# Mutating a minibinder against a staphylococcal DUF3168 protein

Target, a DUF3168 domain-containing protein from Staphylococcus: MSRHPLVRMYQLINSNDELVQLIKSKQKTKTDELPIFTFKIPETYQKTEYAPFIRLTVINLGNAVYRDNDSDHYLFSFAVETFAKSISEAYEISQKIISIFKTIDSKCFAQDLSEDEEFSLYNNMLSFRVLLNGKEQ

Starting minibinder, 65 residues: QAPVESLEEYILEQIARLSPEDQERFRERLKRIAERAKPSGSPVEVLDSLLELLEEVQQAEEEQQ

In the starting complex, binder helix 1 lay along the target strand bearing Phe37 and Thr38 and the following loop residues, Phe39 and Lys40. Binder helix 3 met target Arg3 and His4 and a helix carrying Leu6, Val7, Tyr10 and Gln11.

All structures and effects on binding described here were computed, not measured. Each variant was made from the best design so far, the incumbent, and compared with it.

## Q1V + D48A + E55D

Binder Gln1, at the N-terminus, hydrogen-bonded to target Glu33. On binder helix 3, Asp48 and Glu55 hydrogen-bonded to target His4, with Asp48 also touching target Arg3. The variant was predicted to bind less tightly than the incumbent and was discarded.

Binder Val1 reached target Phe37 and Tyr45, but both bonds to His4 disappeared, as did those from binder Ser6 to target Thr38. The lost polar contacts probably outweighed the new packing.

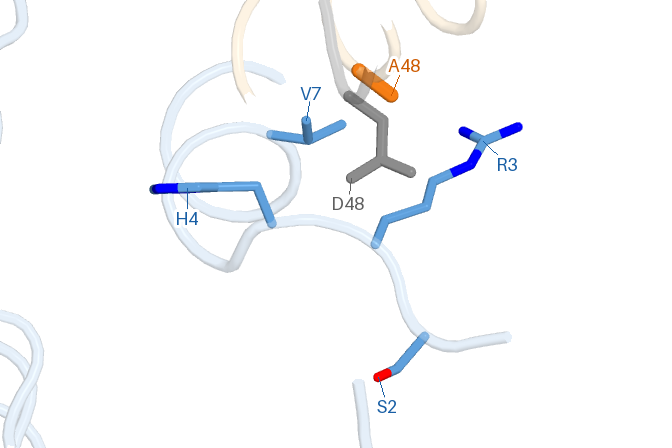
D48A beside target Ser2, Arg3, His4 and Val7, with the old side chain gray, the new one orange and target residues blue. The close-ups each come from a single predicted structure, whose polar contacts are dashed; the text follows the consensus of the predictions, so the two can differ.

## P43R

Pro43, on binder helix 3, only grazed target Tyr10. Predicted affinity after P43R was greatly reduced.

No reliable complex emerged, so the contacts offered no explanation. Proline often helps to start a helix, and its shape may have mattered more than its contact.

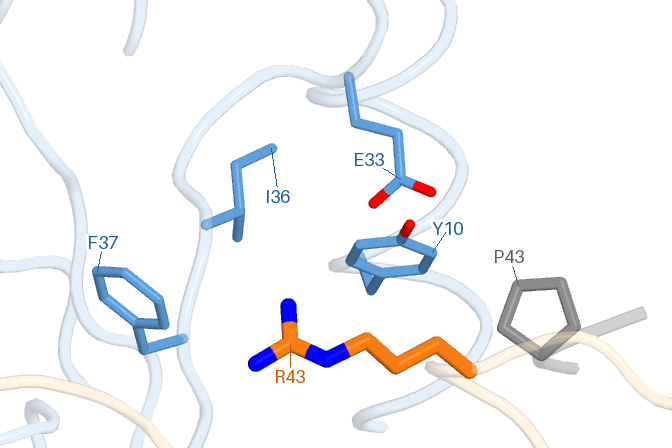
P43R, overlaid on the earlier pose, near target Tyr10, Glu33, Ile36 and Phe37.

## Q1V + E9R + Y10F

Binder Gln1 bonded to target Glu33. On binder helix 1, Glu9 lay against target Lys40, and Tyr10 against target Phe39 and Lys40. The variant's modelled grip was looser than before.

Binder Arg9 and Phe10 kept that packing, while Val1 merely brushed Glu33. Placing arginine beside a lysine may have cost something, although no mutation was isolated.

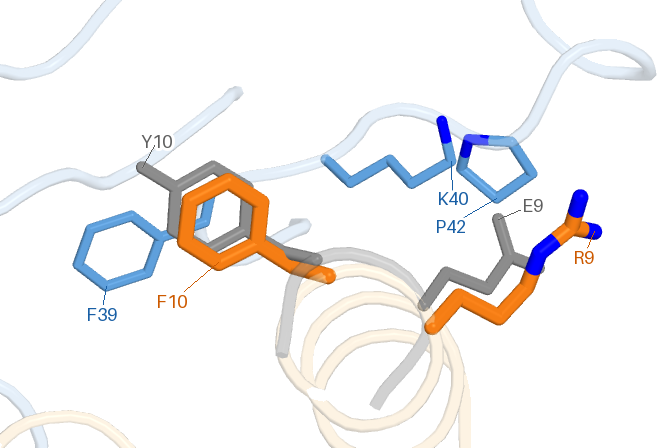
Y10F and E9R beside target Phe39, Lys40 and Pro42.

## S6E + L47R

Ser6, on binder helix 1, touched target Phe37 and hydrogen-bonded to Thr38. Leu47, on binder helix 3, rested on target Tyr10. In terms of predicted binding, the pair was a large step backward.

The binder could not be placed with confidence. Both mutations put longer, charged side chains beside aromatic rings, and either could have disrupted the fit.

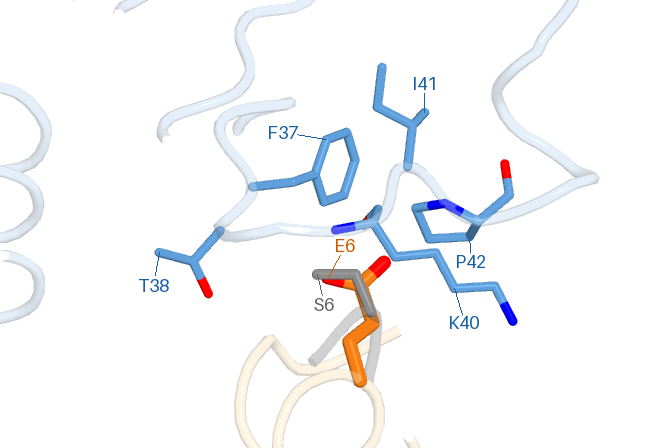
S6E beside target Phe37, Thr38, Lys40 and Pro42.

## E9S

This variant shortened and neutralized binder Glu9, which leaned on target Lys40. Computed binding was essentially unaffected, and the incumbent stayed.

Binder Ser9 still touched Lys40 and hydrogen-bonded to it. A small polar group apparently served as well as an acid.

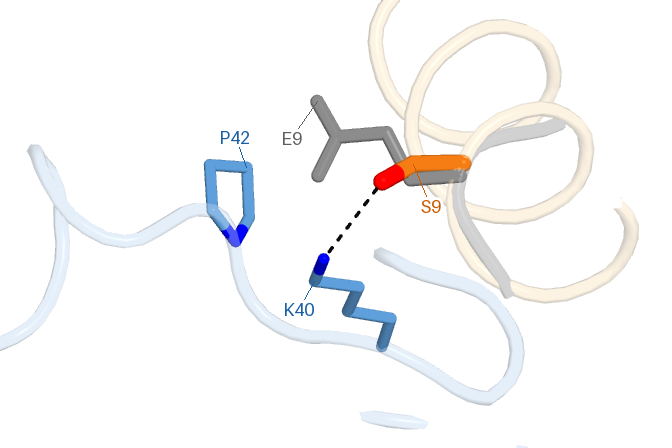
E9S beside target Lys40 and Pro42.

## Q1N + D48Q + L51Y

Binder Gln1 bonded to target Glu33, and binder Asp48 contacted target Arg3 and His4. Leu51, on binder helix 3, nestled against target His4 and Leu6. The variant was predicted to bind far less tightly than the incumbent.

Its placement was too uncertain to interpret. The bulk of tyrosine and the loss of an acid near target Arg3 were both plausible causes.

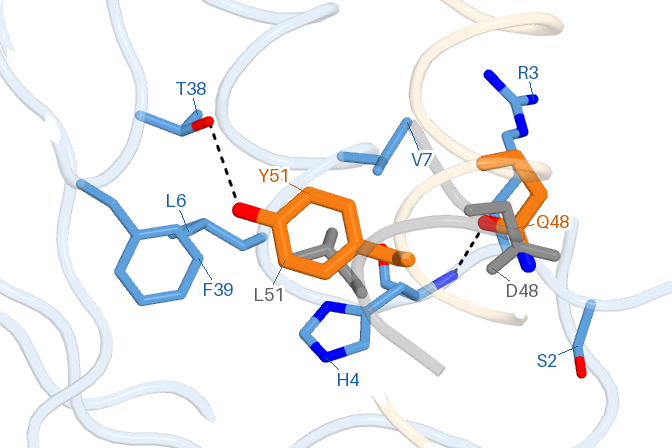
L51Y and D48Q near target Arg3, His4, Leu6 and Phe39.

## S6F

Phenylalanine replaced binder Ser6, which contacted target Phe37 and Thr38. Predicted affinity was reduced.

Binder Phe6 touched target Pro42 instead, and the hydrogen bonds to Thr38 were gone. Contacts gained elsewhere did not compensate, suggesting that a small hydroxyl suited the strand better than a large ring.

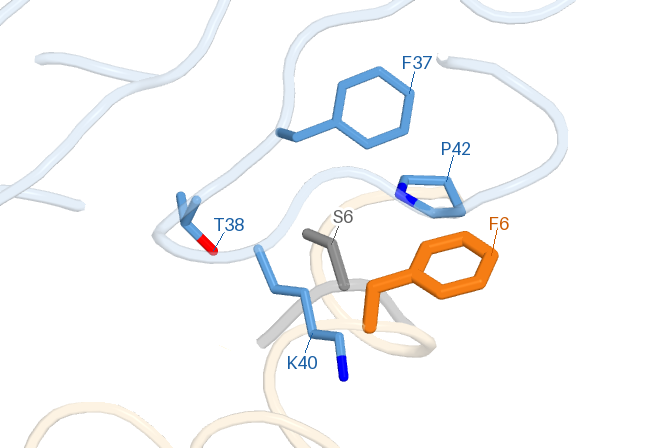
S6F beside target Phe37, Thr38, Lys40 and Pro42.

## E13D

Glu13, on binder helix 1, packed against target Lys40 and formed a salt bridge with it. The variant's computed grip was no tighter or looser than before, so it was not adopted.

Binder Asp13 kept the bridge, and binder Glu9 formed another to the same lysine. Charge seemed to matter more here than length.

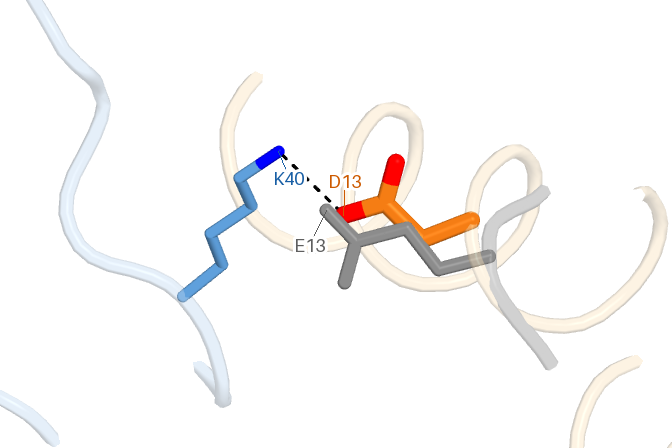
E13D beside target Lys40.

## L51F

Binder Leu51, against target His4 and Leu6, became phenylalanine. For predicted binding, this was a major setback.

No dependable pose was found. A rigid ring may not fit where leucine did, which would also be consistent with the earlier variant containing L51Y.

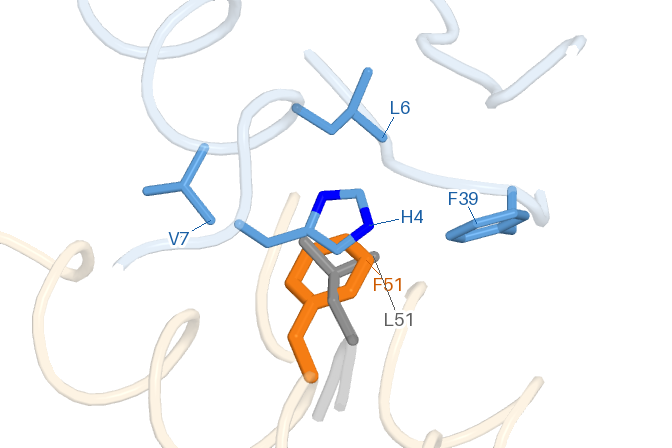
L51F among target His4, Leu6, Val7 and Phe39.

## E9S + Y10F + P43W

Binder Glu9 and Tyr10 flanked target Lys40, with Tyr10 also on target Phe39, while binder Pro43 skimmed target Tyr10. Modelled binding was sharply diminished.

The complex was not reliably defined. E9S had been neutral alone, and a Y10F variant had kept its pose, so suspicion fell mainly on replacing the proline.

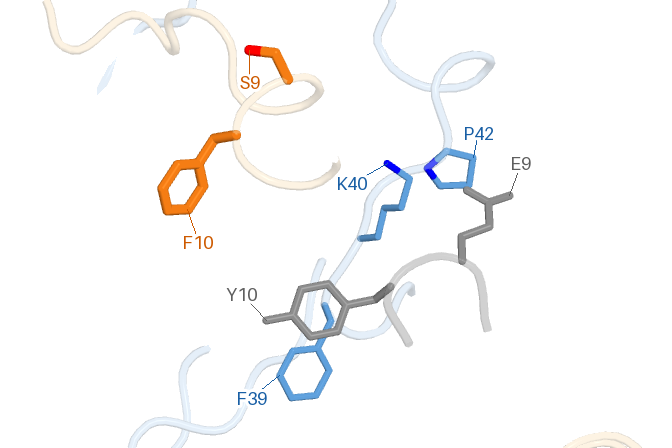
Y10F and E9S, overlaid on the earlier pose, beside target Phe39, Lys40 and Pro42.

## E13Q + P43M + E55S

Binder Glu13 paired with target Lys40, binder Pro43 lightly touched target Tyr10, and binder Glu55 bonded to target His4. The variant was expected to bind much less tightly than the incumbent.

It gave no trustworthy pose, as with every other replacement of binder Pro43. However, it also removed two interacting acids, so the blame could not be assigned.

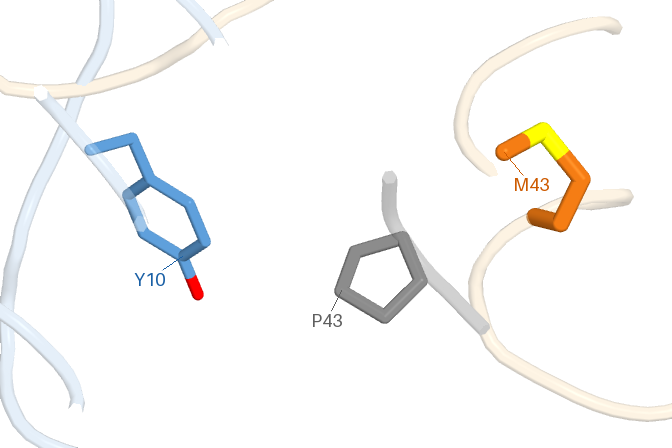
P43M, overlaid on the earlier pose, beside target Tyr10.

## A2F

Ala2, at the start of binder helix 1, touched only target Phe37. Predicted affinity after A2F was improved, and the variant became the incumbent.

Binder Phe2 spread across target Thr31, Glu33, Leu34, Pro35, Phe37 and Tyr45. The ring probably filled a recess between loop and aromatic residues that alanine had left largely empty, outweighing a lost bond from binder Ser6 to target Thr38.

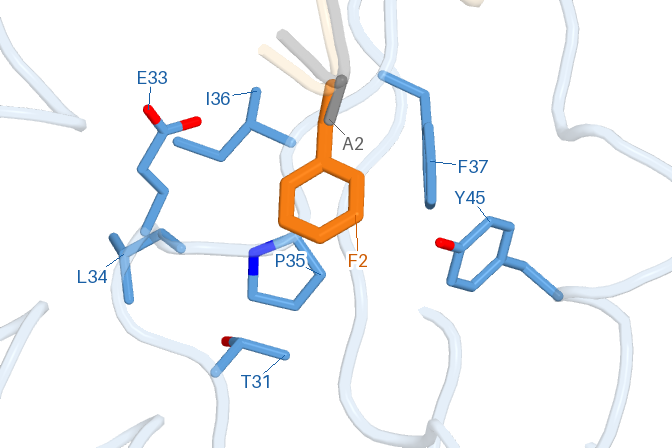
A2F among target Thr31, Glu33, Leu34, Pro35, Phe37 and Tyr45.

## L51M

Methionine replaced binder Leu51, next to target His4 and Leu6. The modelled grip was about as tight as before, and leucine was retained.

Binder Met51 preserved both contacts and reached target Phe39. Its flexible chain presumably adapted to a space that aromatic rings could not.

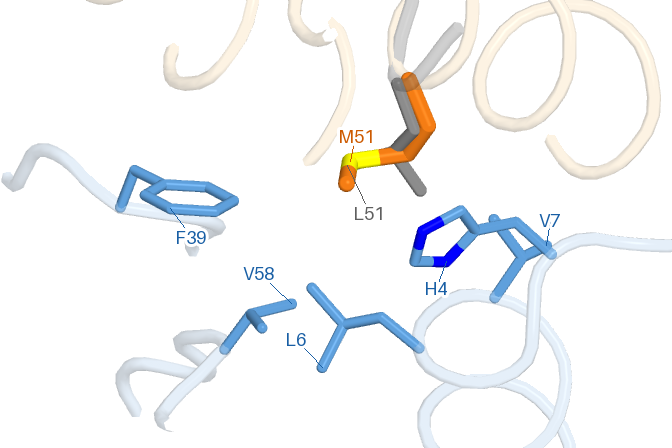
L51M among target His4, Leu6, Val7, Phe39 and Val58.

## E13K

This mutation reversed the charge of binder Glu13, the salt-bridge partner of target Lys40. In terms of predicted binding, it was a step backward.

Binder Lys13 still lay against Lys40, but attraction had given way to neighbouring positive charges. Together with the neutral E13D, this pointed to a preference for an acid.

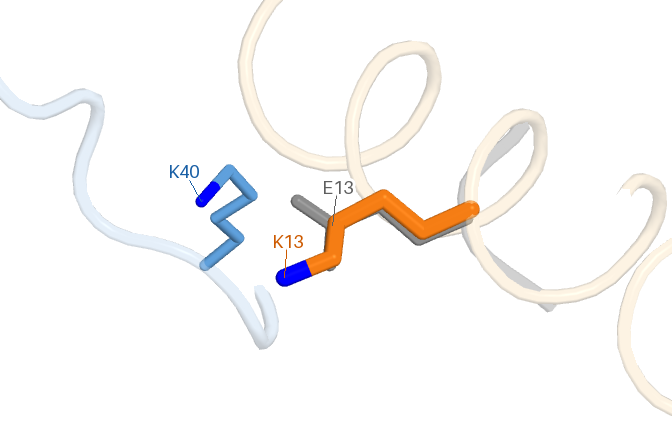
E13K beside target Lys40.

## F2K + L54K

Binder Phe2 occupied the recess by target Phe37 and Tyr45, and Leu54, on binder helix 3, rested on target Phe39. Both became lysine, and computed binding was strongly diminished.

Binder Lys2 no longer reached target Thr31 or Leu34, Lys54 remained on Phe39, and binder Glu55 lost its bond to target His4. Charged groups probably suited these largely nonpolar surfaces poorly, though their separate costs were unknown.

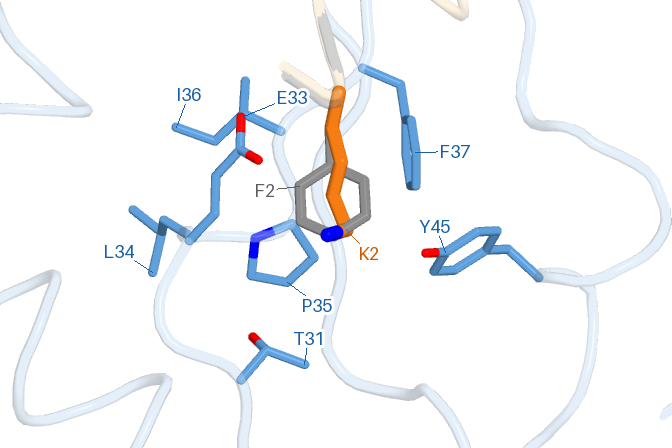
F2K among target Glu33, Pro35, Phe37 and Tyr45.

## S6Y + L47F + L54R

Binder Ser6 touched target Phe37 and Pro42 and bonded to the Thr38 backbone. Binder Leu47 and Leu54 covered target Tyr10 and Phe39, respectively. The variant was predicted to bind far less tightly than the incumbent.

No convincing complex formed in the model. All three side chains had grown, so crowding was plausible, and the ring at binder position 6 recalled S6F.

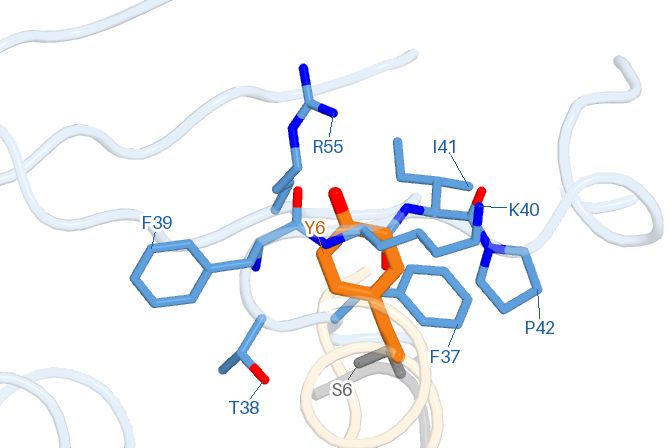
S6Y, overlaid on the earlier pose, near target Phe37, Thr38, Lys40 and Pro42.

## Q1S + V44L + E45D

Binder Gln1 made a backbone hydrogen bond to target Glu33. On binder helix 3, Val44 touched target Arg3, Val7 and Gln11, while Glu45 hardly reached Arg3. Predicted affinity was improved, and all three mutations entered the incumbent.

Binder Leu44 added packing on target Tyr10 and a backbone hydrogen bond to Arg3. Binder Asp45 and Asp48 both formed salt bridges with that arginine, whereas Ser1 only grazed target Glu33. Fuller packing and charge pairing probably helped, but their shares could not be separated.

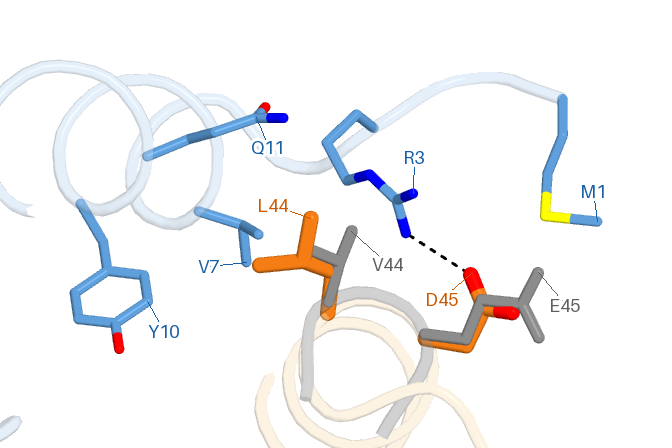
V44L and E45D beside target Arg3, Val7, Tyr10 and Gln11.

## F2G

Glycine replaced binder Phe2, which packed from target Thr31 across to Phe37 and Tyr45. The variant's predicted grip was much looser than before.

Binder Gly2 kept a backbone hydrogen bond to target Glu33 but none of the packing. This supported the ring's importance, although glycine may also have loosened the helix.

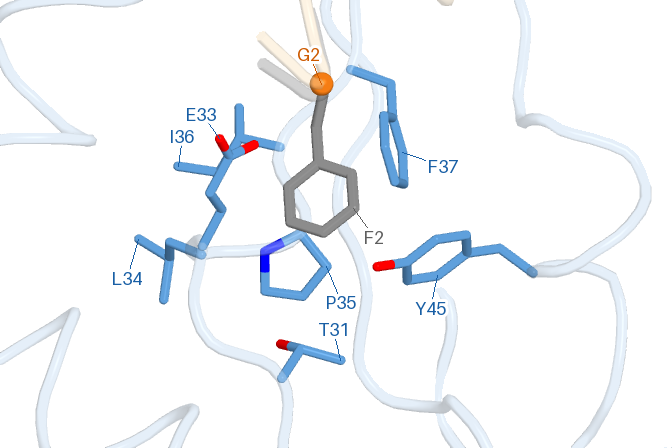
F2G among target Thr31, Glu33, Leu34, Pro35, Phe37 and Tyr45.

## P3A + Q59R

Pro3, on binder helix 1, touched target Tyr10 and made a backbone hydrogen bond to target Thr38. Gln59, on binder helix 3, had no persistent target contact. In terms of predicted binding, the pair was an improvement, and it became the incumbent.

Binder Ala3 kept both interactions and added a backbone-to-backbone hydrogen bond with target Ile36. Unlike proline, alanine has an amide hydrogen to donate, which may explain the gain. Binder Arg59 made no lasting contact, but its contribution was not tested separately.

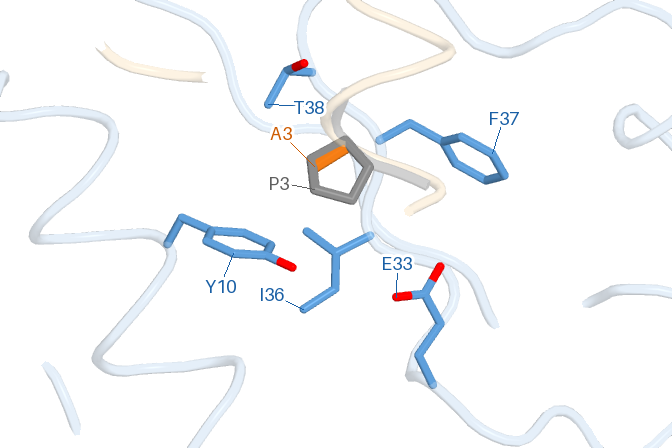
P3A beside target Tyr10, Ile36, Phe37 and Thr38.

## The final design and what the target favored

The best design carried Q1S + A2F + P3A + V44L + E45D + Q59R. It had a confidently modelled interface and was predicted to bind far better than the starting design.

Final sequence: SFAVESLEEYILEQIARLSPEDQERFRERLKRIAERAKPSGSPLDVLDSLLELLEEVQRAEEEQQ

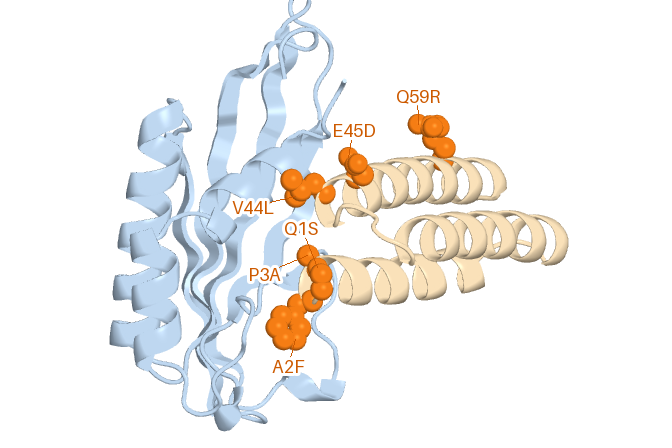
The final complex, with the target pale blue, the binder pale orange and side chains that differ from the start as orange spheres.

Along binder helix 1, the predictions favored an aromatic ring at position 2, filling the recess by target Pro35, Phe37 and Tyr45. They also favored a small polar residue at position 6 beside target Thr38, and an acid at position 13 facing target Lys40. Position 9 tolerated serine, and binder Leu7 and Tyr10 covered target Phe39. Alanine at position 3, bonding through its backbone to the target strand, was supported only in combination.

Along binder helix 3, the favored design used leucines at positions 44, 47, 51 and 54 against target Leu6, Val7, Tyr10 and Phe39, with methionine acceptable at 51. Acids at 45, 48 and 55 engaged target Arg3 and His4. Apart from position 51, this evidence came from combined mutations.

The predictions argued against stripping the ring from binder position 2, adding one at 6 or 51, placing a positive charge at 13, or replacing Pro43. Less directly, they discouraged putting charged residues in place of the interface leucines.